Mutations in a nanobody directed at a bacterial DNA repair methyltransferase

The target was the methylated-DNA--[protein]-cysteine S-methyltransferase of Dolosicoccus paucivorans, possibly a single domain of it. The site comprised the C-terminal helix and tail, with neighbouring loop and helix residues. All structures and outcomes described here came from computation, and none was measured experimentally.

Target sequence: MDRLYYETFNSPIGALYAVASHTHLYYLQPVEYSEDALYIQKLQRYQGEIRQQTTPLFLTLQRQLDDYFQQKRQRFSIPLKGVGTDFQRQVWHALTHVEYGQRSSYKQIAQQVGRPKAYQAVGSAIGKKPILILQPCHRILPLNGTLSGFSAGVQRKEYLLTLESII

Starting nanobody: QVQLVESGGGLVQAGGSLRLSCAASGFTSAPYVTHWYRQAPGKEREWVAAINSGGNSIHYADSVKGRFTISRDNAKNTVYLQMNSLKPEDTAVYYCNVRVLLGFAGISSYWGQGTQVTVSA

Modelled complex:
């Protein structure tokens, strides 16, 4: 039984809303996007009410996010758990292999999950990833380099890419 | 606020070496990334290399990988670009660019005036 808790963190890209058990992070998005998140409603249906509580996982997450934004950390050690279809989870897992400071494409992710022509399905799954930064969808760019298609907003995507020296 | 001065350019024969410097005047406590770009006559500006303020993230364009090395000396607020095995196609004005990461997803970008590198055959 995974009881879930929530916490809000300040960050250079705005306040972030996190949902986690004692052992796994389930959700991390800007606060203003979490208000309409069907994903939070899904989590509540499976796990019941999500209570506010500062946990050891949240203290660790805050420190790692602070270090990340100060360019002192490139990798996170927080275990992640995504609730979704098998395909969504495969895509979200493949995102975690795109390293800090590197970019990838929808084509490369599609190849990694064994569906090399499923660009639209991969894009849809990437757009629904629950955990900002730690599932690094900001590192997925089209070949022409345009900054579109980021669920947390193009300004946040540009910020994260600049932070990581990708652009 | 942040001001950048590139130096170390010049004329060199193919196969030779040059070391460019980008000295920053002014202080910033915010995280930032320093880039080198270059622009050859009649061509678009192209990215060359990047290093973050801690020196723990370094990236190169494929065209210079293995020949150029970016580094920093934080005591002097200076970033270096060591250019070895220079080729005529490396001829360009080299620009230093610093991007400072601010709150509210803000980014401030600063450019130097550039330094000429000319590689003769």
């Amino acid at each position: 039984m995974d009881r879930l808790y929530y916490e809000t963190f300040n960050s250079p890209i705005g306040a972030l809303y996190a949902v986690a058990s004692h052992t796994h992070l389930y959700y991390l998005q800007p606060v203003e996007y979490s208000e309409d998140a069907l994903y939070i409603q899904k989590l509540q249906r499976y796990q019941g009410e999500i209570r506010q509580q500062t946990t050891p996982l949240f203290l660790t997450l805050q420190r790692q996010l602070d270090d990340y934004f100060q360019q002192k950390r490139q990798r996170f050690s927080i275990p992640l758990k995504g609730v979704g279809t098998d395909f969504q989870r495969q895509v979200w897992h493949a995102l975690t292999h795109v390293e800090y400071g590197q970019r990838s494409s929808y084509k490369q992710i599609a190849q990694q999950v064994g569906r090399p022509k499923a660009y639209q399905a991969v894009g849809s799954a990437i757009g629904k990833k629950p955990i900002l930064i730690l599932q690094p969808c900001h590192r997925i760019l089209p070949l022409n380099g345009t900054l579109s298609g980021f669920s947390a907003g193009v300004q946040r995507k540009e910020y994260l890419l600049t932070l990581e020296s990708i652009i | 606020q942040v001001q950048l001065v590139e130096s170390g350019g010049g004329l060199v024969q193919a196969g030779g070496s040059l070391r460019l410097s980008c000295a920053a005047s002014g202080f910033t406590s915010a995280p930032y990334v320093t880039h080198w770009y270059r622009q050859a006559p009649g061509k678009e500006r192209e990215w060359v290399a990047a290093i973050n303020s801690g020196g723990n993230s370094i990236h190169y364009a494929d065209s210079v990988k293995g020949r150029f090395t970016i580094s920093r000396d934080n005591a002097k607020n200076t970033v270096y670009l060591q250019m070895n095995s220079l080729k005529p196609e490396d001829t360009a004005v080299y620009y230093c660019n610093v991007r400072v990461l601010l709150g509210f997803a803000g980014i401030s970008s600063y450019w130097g005036q550039g330094t000429q590198v000319t590689v003769s055959a």

Numbering ran sequentially along each chain, without an antibody scheme. Initially, the nanobody's CDR1 and CDR2 loops met the target around Gln71, while CDR3 lay along the helix from Gln155 to Leu163 and reached the loop at Pro12. Each variant was compared with the baseline, the best design up to that point.

Variant 1. Mutating histidine 35 to arginine (CDR1) and leucine 101 to asparagine (CDR3) was predicted to impair binding. Arg35 preserved the hydrogen bond to the target's Ile167 backbone. Asn101 formed hydrogen bonds to target Glu158 and Thr162 but gave up the leucine's contact with Leu163. The nanobody shifted, and CDR1 lost its hold on target Gln70 and Gln71. The new polar contacts apparently did not repay these losses.

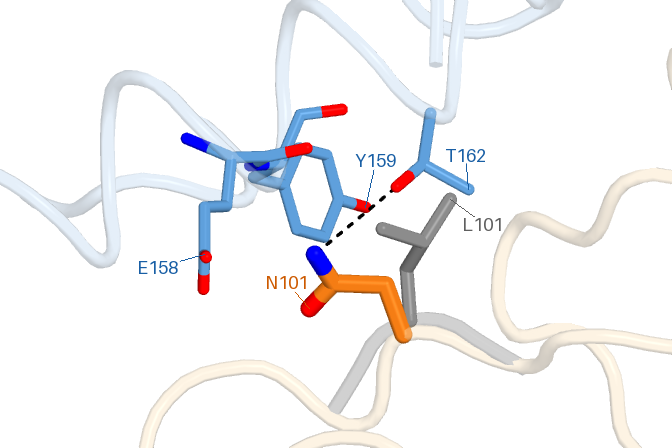
Leucine 101 to asparagine beside target Glu158, Tyr159 and Thr162, with the old binder overlaid on the new pose (old side chain gray, new orange, target blue). The close-ups each come from a single predicted structure, whose polar contacts are dashed; the text follows the consensus of the predictions, so the two can differ.

Variant 2. With proline 31 to arginine (CDR1) and phenylalanine 104 to leucine (CDR3), the modelled interaction became much weaker. Arg31 reached the target's Phe69 backbone but left Gln71. Leu104 lay against target Ile13 and Gly14 and lost the backbone bond to Gln155. Binder Tyr32, Leu102 and Ala105 also lost backbone hydrogen bonds, suggesting that both loops had been unsettled.

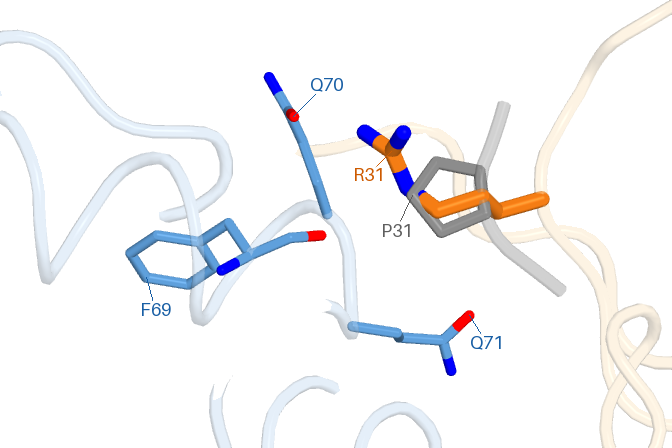
Proline 31 to arginine, with target Phe69, Gln70 and Gln71.

Variant 3. Proline 31 to glutamine, serine 57 to threonine (CDR2) and alanine 105 to isoleucine (CDR3) were together predicted to be severely damaging. Thr57 gained contacts with target Gln74 and Tyr100. Ile105 added Ile13 and Arg156 but lost the backbone bond to Gln155. Gln31 turned from target Gln71 to Phe69, and binder Tyr32 and Ser53 lost their bonds to Gln71. The rigid proline may have helped position that region.

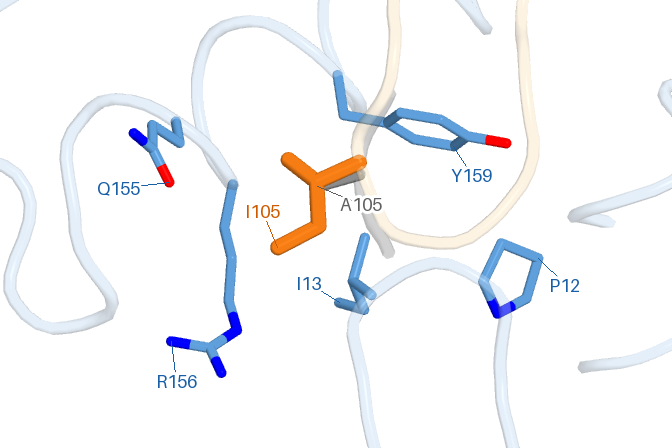
Alanine 105 to isoleucine, with target Pro12, Ile13, Gln155, Arg156 and Tyr159.

Variant 4. Serine 57 to alanine, alanine 105 to aspartate and glycine 106 to glutamate (CDR3) weakened the modelled interaction. Ala57 rested against target Tyr100, but Asp105 lost the alanine's backbone bonds to Pro12 and Gln155, and Glu106 found no stable partner. Adjacent negative charges were probably costly to bury beside the target helix.

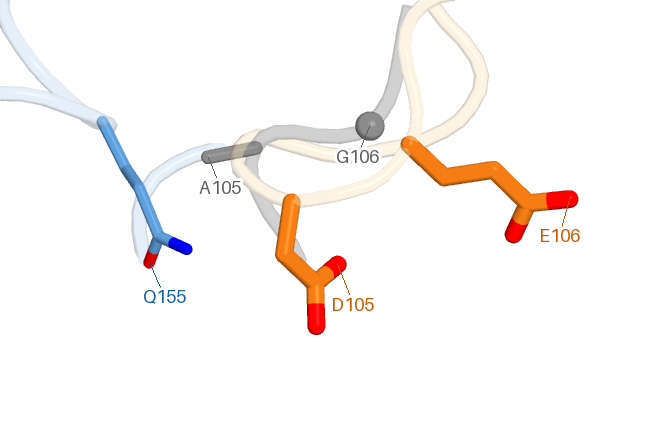
Alanine 105 to aspartate and glycine 106 to glutamate near target Gln155, with the old binder overlaid on the new pose.

Variant 5. Valine 100 to isoleucine and phenylalanine 104 to glycine, both in CDR3, were predicted to be tolerated, with essentially no change. Binder residue 100 made no lasting target contact in either form. Gly104 retained the bonds to target Pro12 and Gln155, implying that this position worked through its backbone and did not need the ring. The starting design remained the baseline.

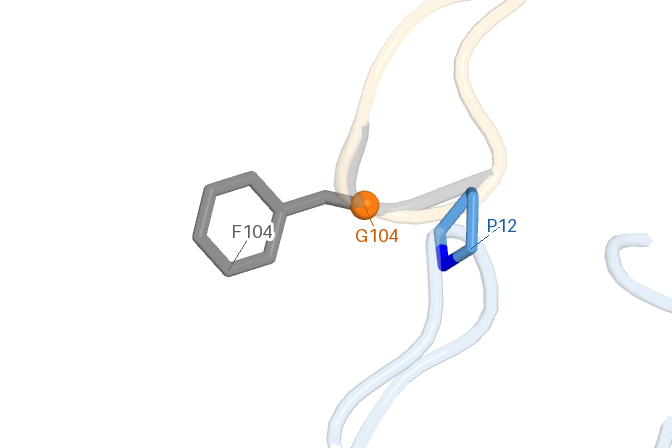
Phenylalanine 104 to glycine beside target Pro12.

Variant 6. Leucine 101 to isoleucine with phenylalanine 104 to tyrosine was predicted to impair binding greatly. The complex could not be modelled reliably, so contacts offered no explanation. Leu101 had fitted against target Tyr159, Thr162 and Leu163, where isoleucine's branching near the backbone might have been awkward, but the tyrosine could equally have been responsible.

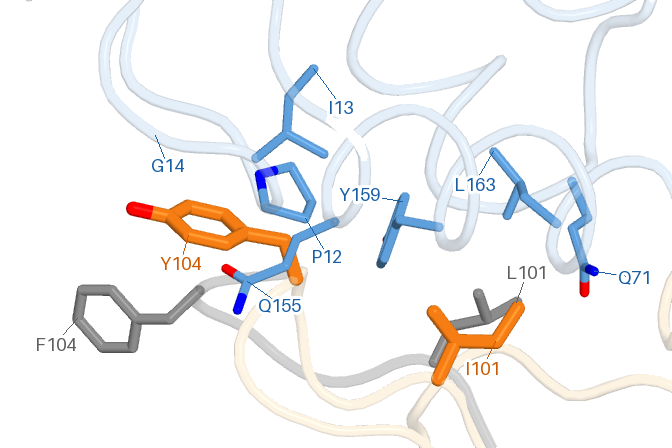
Leucine 101 to isoleucine and phenylalanine 104 to tyrosine, with target residues including Pro12, Gln155, Tyr159 and Leu163.

Variant 7. Asparagine 52 to glutamine (CDR2), leucine 102 to glycine (CDR3) and phenylalanine 104 to asparagine were predicted to improve binding. Asn52 had only grazed the target, whereas the longer Gln52 lay against Gln71 and Tyr100 and hydrogen-bonded to Tyr100 and the Leu163 backbone. Gly102 and Asn104 kept their predecessors' backbone bonds. The glutamine's reach was a plausible, though not isolated, cause. All three mutations entered the baseline.

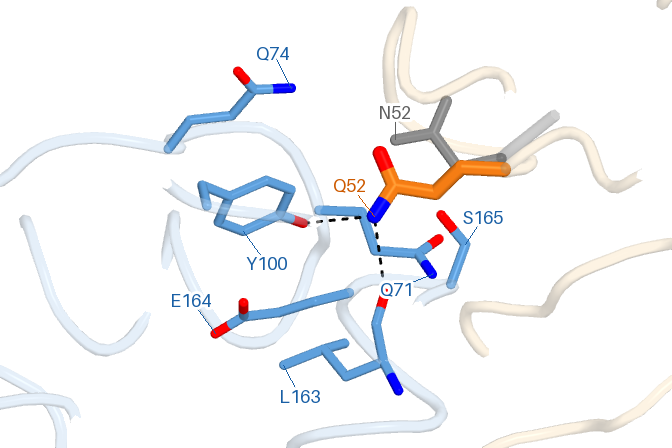
Asparagine 52 to glutamine, with target residues including Gln71, Tyr100 and Leu163.

Variant 8. The modelled interaction was far weaker after mutation of glycine 54 to tryptophan (CDR2) and isoleucine 107 to aspartate (CDR3). No dependable binding geometry emerged. Ile107 had covered target Glu158, Tyr159 and Thr162, so aspartate could have removed hydrophobic contact while repelling the glutamate. The bulky tryptophan might also have crowded target Gln71.

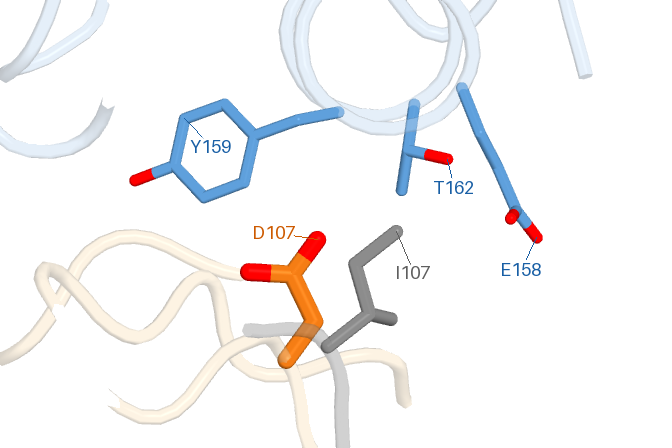
Isoleucine 107 to aspartate, overlaid on the earlier design's pose, with target Glu158, Tyr159 and Thr162.

Variant 9. Glutamine 52 to glutamate, serine 57 to asparagine and glycine 102 to alanine were predicted to be highly damaging. Glu52 kept its contacts with target Gln71 and Tyr100 but lost the bond to the Leu163 backbone, presumably because a carboxylate cannot donate to a carbonyl. Asn57 touched target Tyr100 but lost the bond that serine made to Ser165 in this baseline. Ala102 still bonded to target Tyr159.

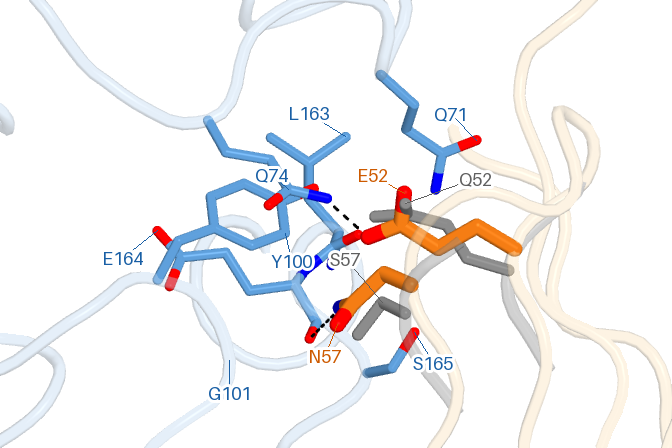
Glutamine 52 to glutamate and serine 57 to asparagine, with target residues including Tyr100, Leu163, Glu164 and Ser165.

Variant 10. Glycine 103 to proline, alanine 105 to serine and glycine 106 to alanine, all in CDR3, strengthened the modelled interaction. Ser105 retained the backbone bonds to target Pro12 and Gln155 while losing contact with Ile13 and Arg156, and Pro103 and Ala106 remained peripheral. The contacts did not explain the gain, although replacing flexible glycines may have stiffened the loop in a suitable shape. This variant became the baseline.

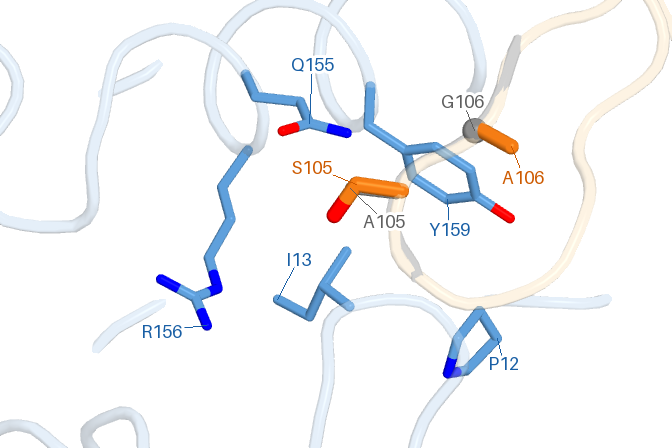
Alanine 105 to serine and glycine 106 to alanine, with target Pro12, Ile13, Gln155, Arg156 and Tyr159.

Variant 11. Glycine 54 to methionine and histidine 59 to arginine, both in CDR2, were predicted to be advantageous. Met54 settled against target Gln70, which binder Pro31 released, and its backbone bonded to Gln71. His59 had bonded to the target's Gly101 backbone, whereas Arg59 bridged the backbones of Gly101 and Ser165, a role suited to its long, hydrogen-donating side chain. Binder Ser57 lost its bond to Glu164. Both mutations were carried forward.

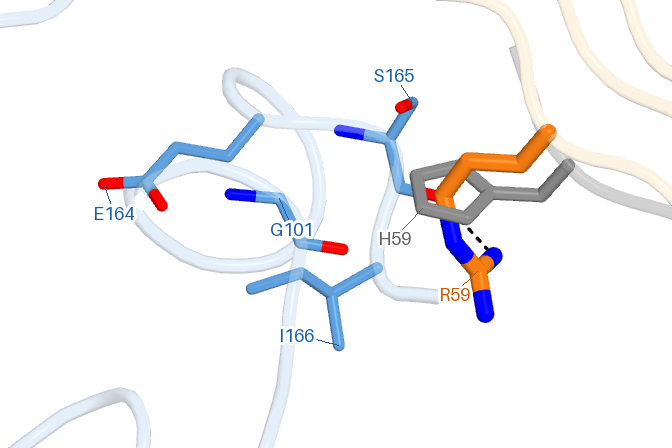
Histidine 59 to arginine, with target Gly101, Glu164, Ser165 and Ile166.

Variant 12. Serine 57 to methionine, leucine 101 to glutamate and serine 105 to asparagine were predicted to impair binding severely. The nanobody's placement became uncertain. Glutamate would have put a charge against the largely hydrophobic patch at target Tyr159 and Leu163, and both serines gave way to larger residues. Their separate effects could not be resolved.

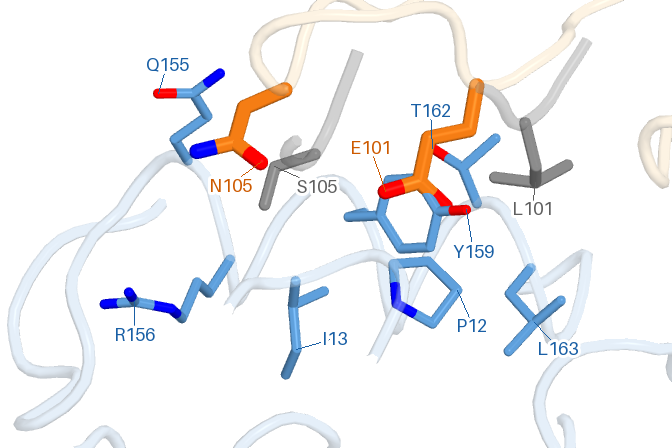
Serine 105 to asparagine and leucine 101 to glutamate, overlaid on the earlier design's pose, with target residues including Pro12, Gln155, Tyr159 and Leu163.

Variant 13. Glycine 55 to phenylalanine (CDR2), arginine 59 to lysine and asparagine 104 to methionine left the modelled interaction much weaker. Without a trustworthy structure, the cause remained open. Lysine kept the charge but might not have spanned target Gly101 and Ser165, and phenylalanine could have strained the CDR2 turn near Gln71.

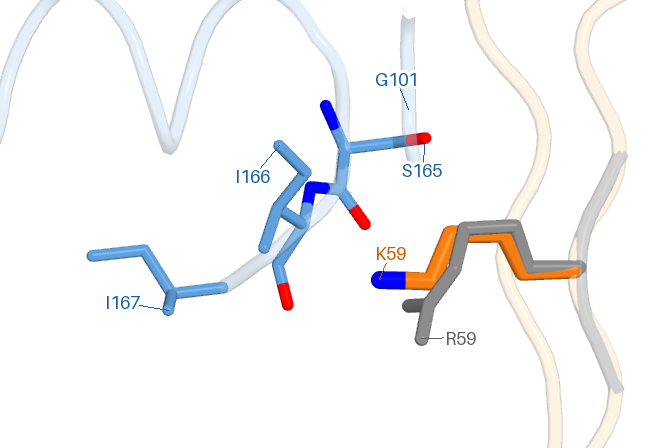
Arginine 59 to lysine, overlaid on the earlier design's pose, with target Gly101, Ser165, Ile166 and Ile167.

Variant 14. A large loss of binding was predicted for glycine 102 to arginine, serine 105 to aspartate and isoleucine 107 to alanine. Arg102 lost the backbone bond to target Tyr159, and Asp105 the bond to Pro12, as in variant 4. Ala107 touched Thr162 but no longer reached Glu158 or Tyr159. Binder Asn104 exchanged its bond to Gln155 for one to Gly14, consistent with CDR3 loosening from the helix.

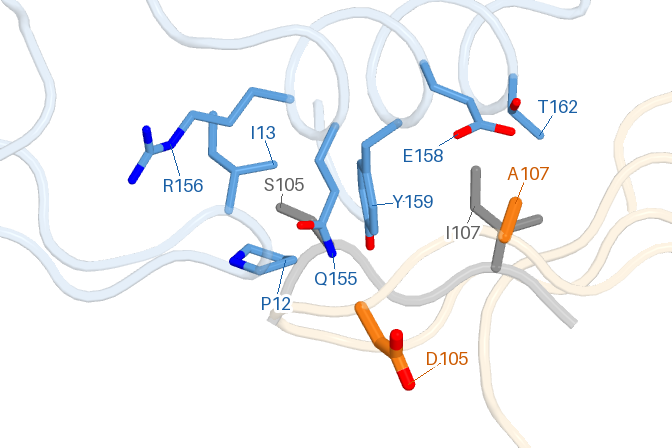
Serine 105 to aspartate and isoleucine 107 to alanine, with target residues including Pro12, Gln155, Glu158, Tyr159 and Thr162.

Variant 15. Methionine 54 to leucine and serine 57 to leucine were predicted to be strongly damaging. The modelled arrangement was too doubtful to interpret. Leu57 lacked the hydroxyl that had bonded to target Ser165, and branched Leu54 may have fitted Gln70 less well than flexible methionine.

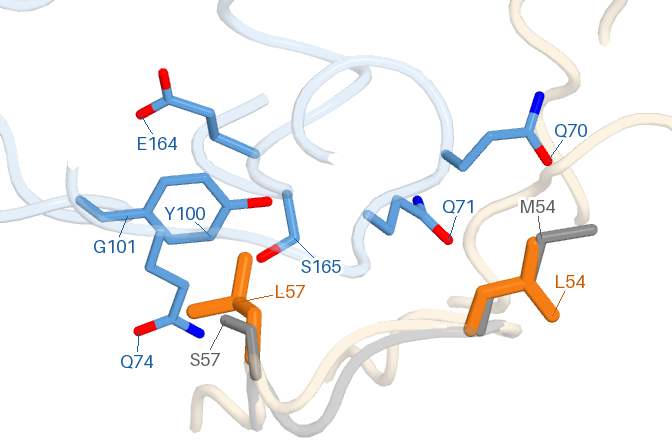
Serine 57 to leucine and methionine 54 to leucine, overlaid on the earlier design's pose, with target residues including Gln70, Gln71, Tyr100 and Ser165.

Variant 16. With histidine 35 to phenylalanine, arginine 59 to tryptophan and serine 105 to tyrosine, the modelled interaction weakened sharply. Phe35 touched target Ile167 without the hydrogen bond, and Trp59 gained surface contact but lost the bond to the Ser165 backbone. Tyr105 engaged target Ile13 and Arg156 instead of Tyr159, while binder Asn104 lost its bond to Gln155. Added aromatic surface apparently could not replace these interactions.

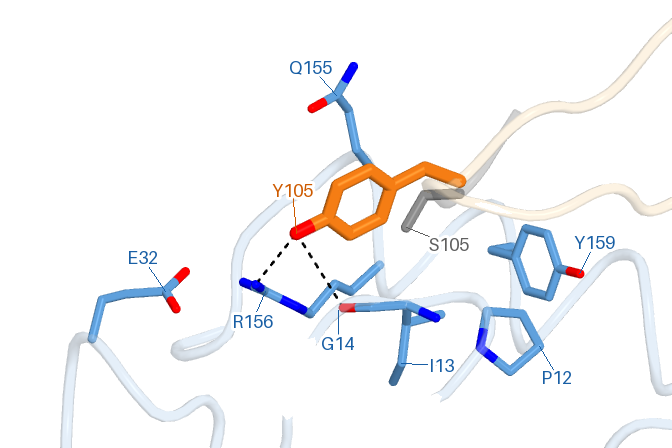
Serine 105 to tyrosine, with target residues including Pro12, Ile13, Gln155, Arg156 and Tyr159.

The best design was variant 11, which also carried the mutations of variants 7 and 10. Its interface was modelled with confidence, and it was predicted to bind far better than the starting nanobody.

Final sequence: QVQLVESGGGLVQAGGSLRLSCAASGFTSAPYVTHWYRQAPGKEREWVAAIQSMGNSIRYADSVKGRFTISRDNAKNTVYLQMNSLKPEDTAVYYCNVRVLGPNSAISSYWGQGTQVTVSA

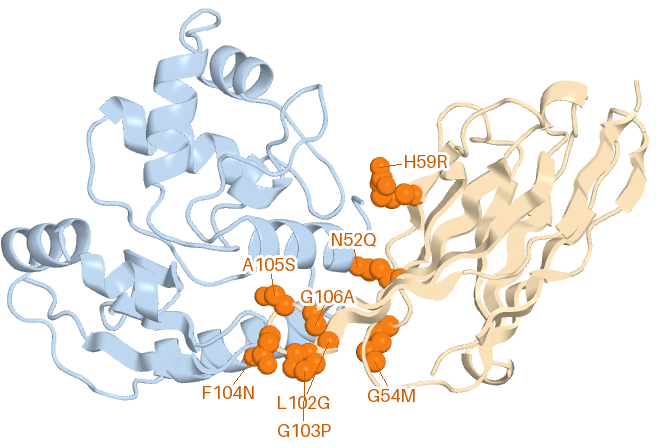
The final complex, with the target pale blue, the binder pale orange and side chains differing from the start as orange spheres.

Because mutations came in groups, preferences at single positions remained inferences. Along the target helix, the predictions favored hydrophobic Leu101 and Ile107 against Tyr159 and Thr162. Between them they favored a compact CDR3 tip whose backbone, at positions 102, 104 and 105, bonded to target Tyr159, Gln155 and Pro12. Position 105 suited alanine or serine, and position 104 accepted phenylalanine, glycine or asparagine.

Elsewhere, the predictions favored binder side chains able to donate hydrogen bonds to the target's exposed backbone: Gln52 to Leu163, Arg59 to Gly101 and Ser165, and His35 to Ile167. They also favored small, polar Ser57 beside target Ser165, flexible Met54 against Gln70, and Pro31 next to Gln71. The changes to avoid, on these predictions, were acidic residues at binder positions 52, 101 and 105 to 107, bulk at 57 or 105, and extra surface contact gained at the expense of the hydrogen bonds to target Gln71 and Gln155.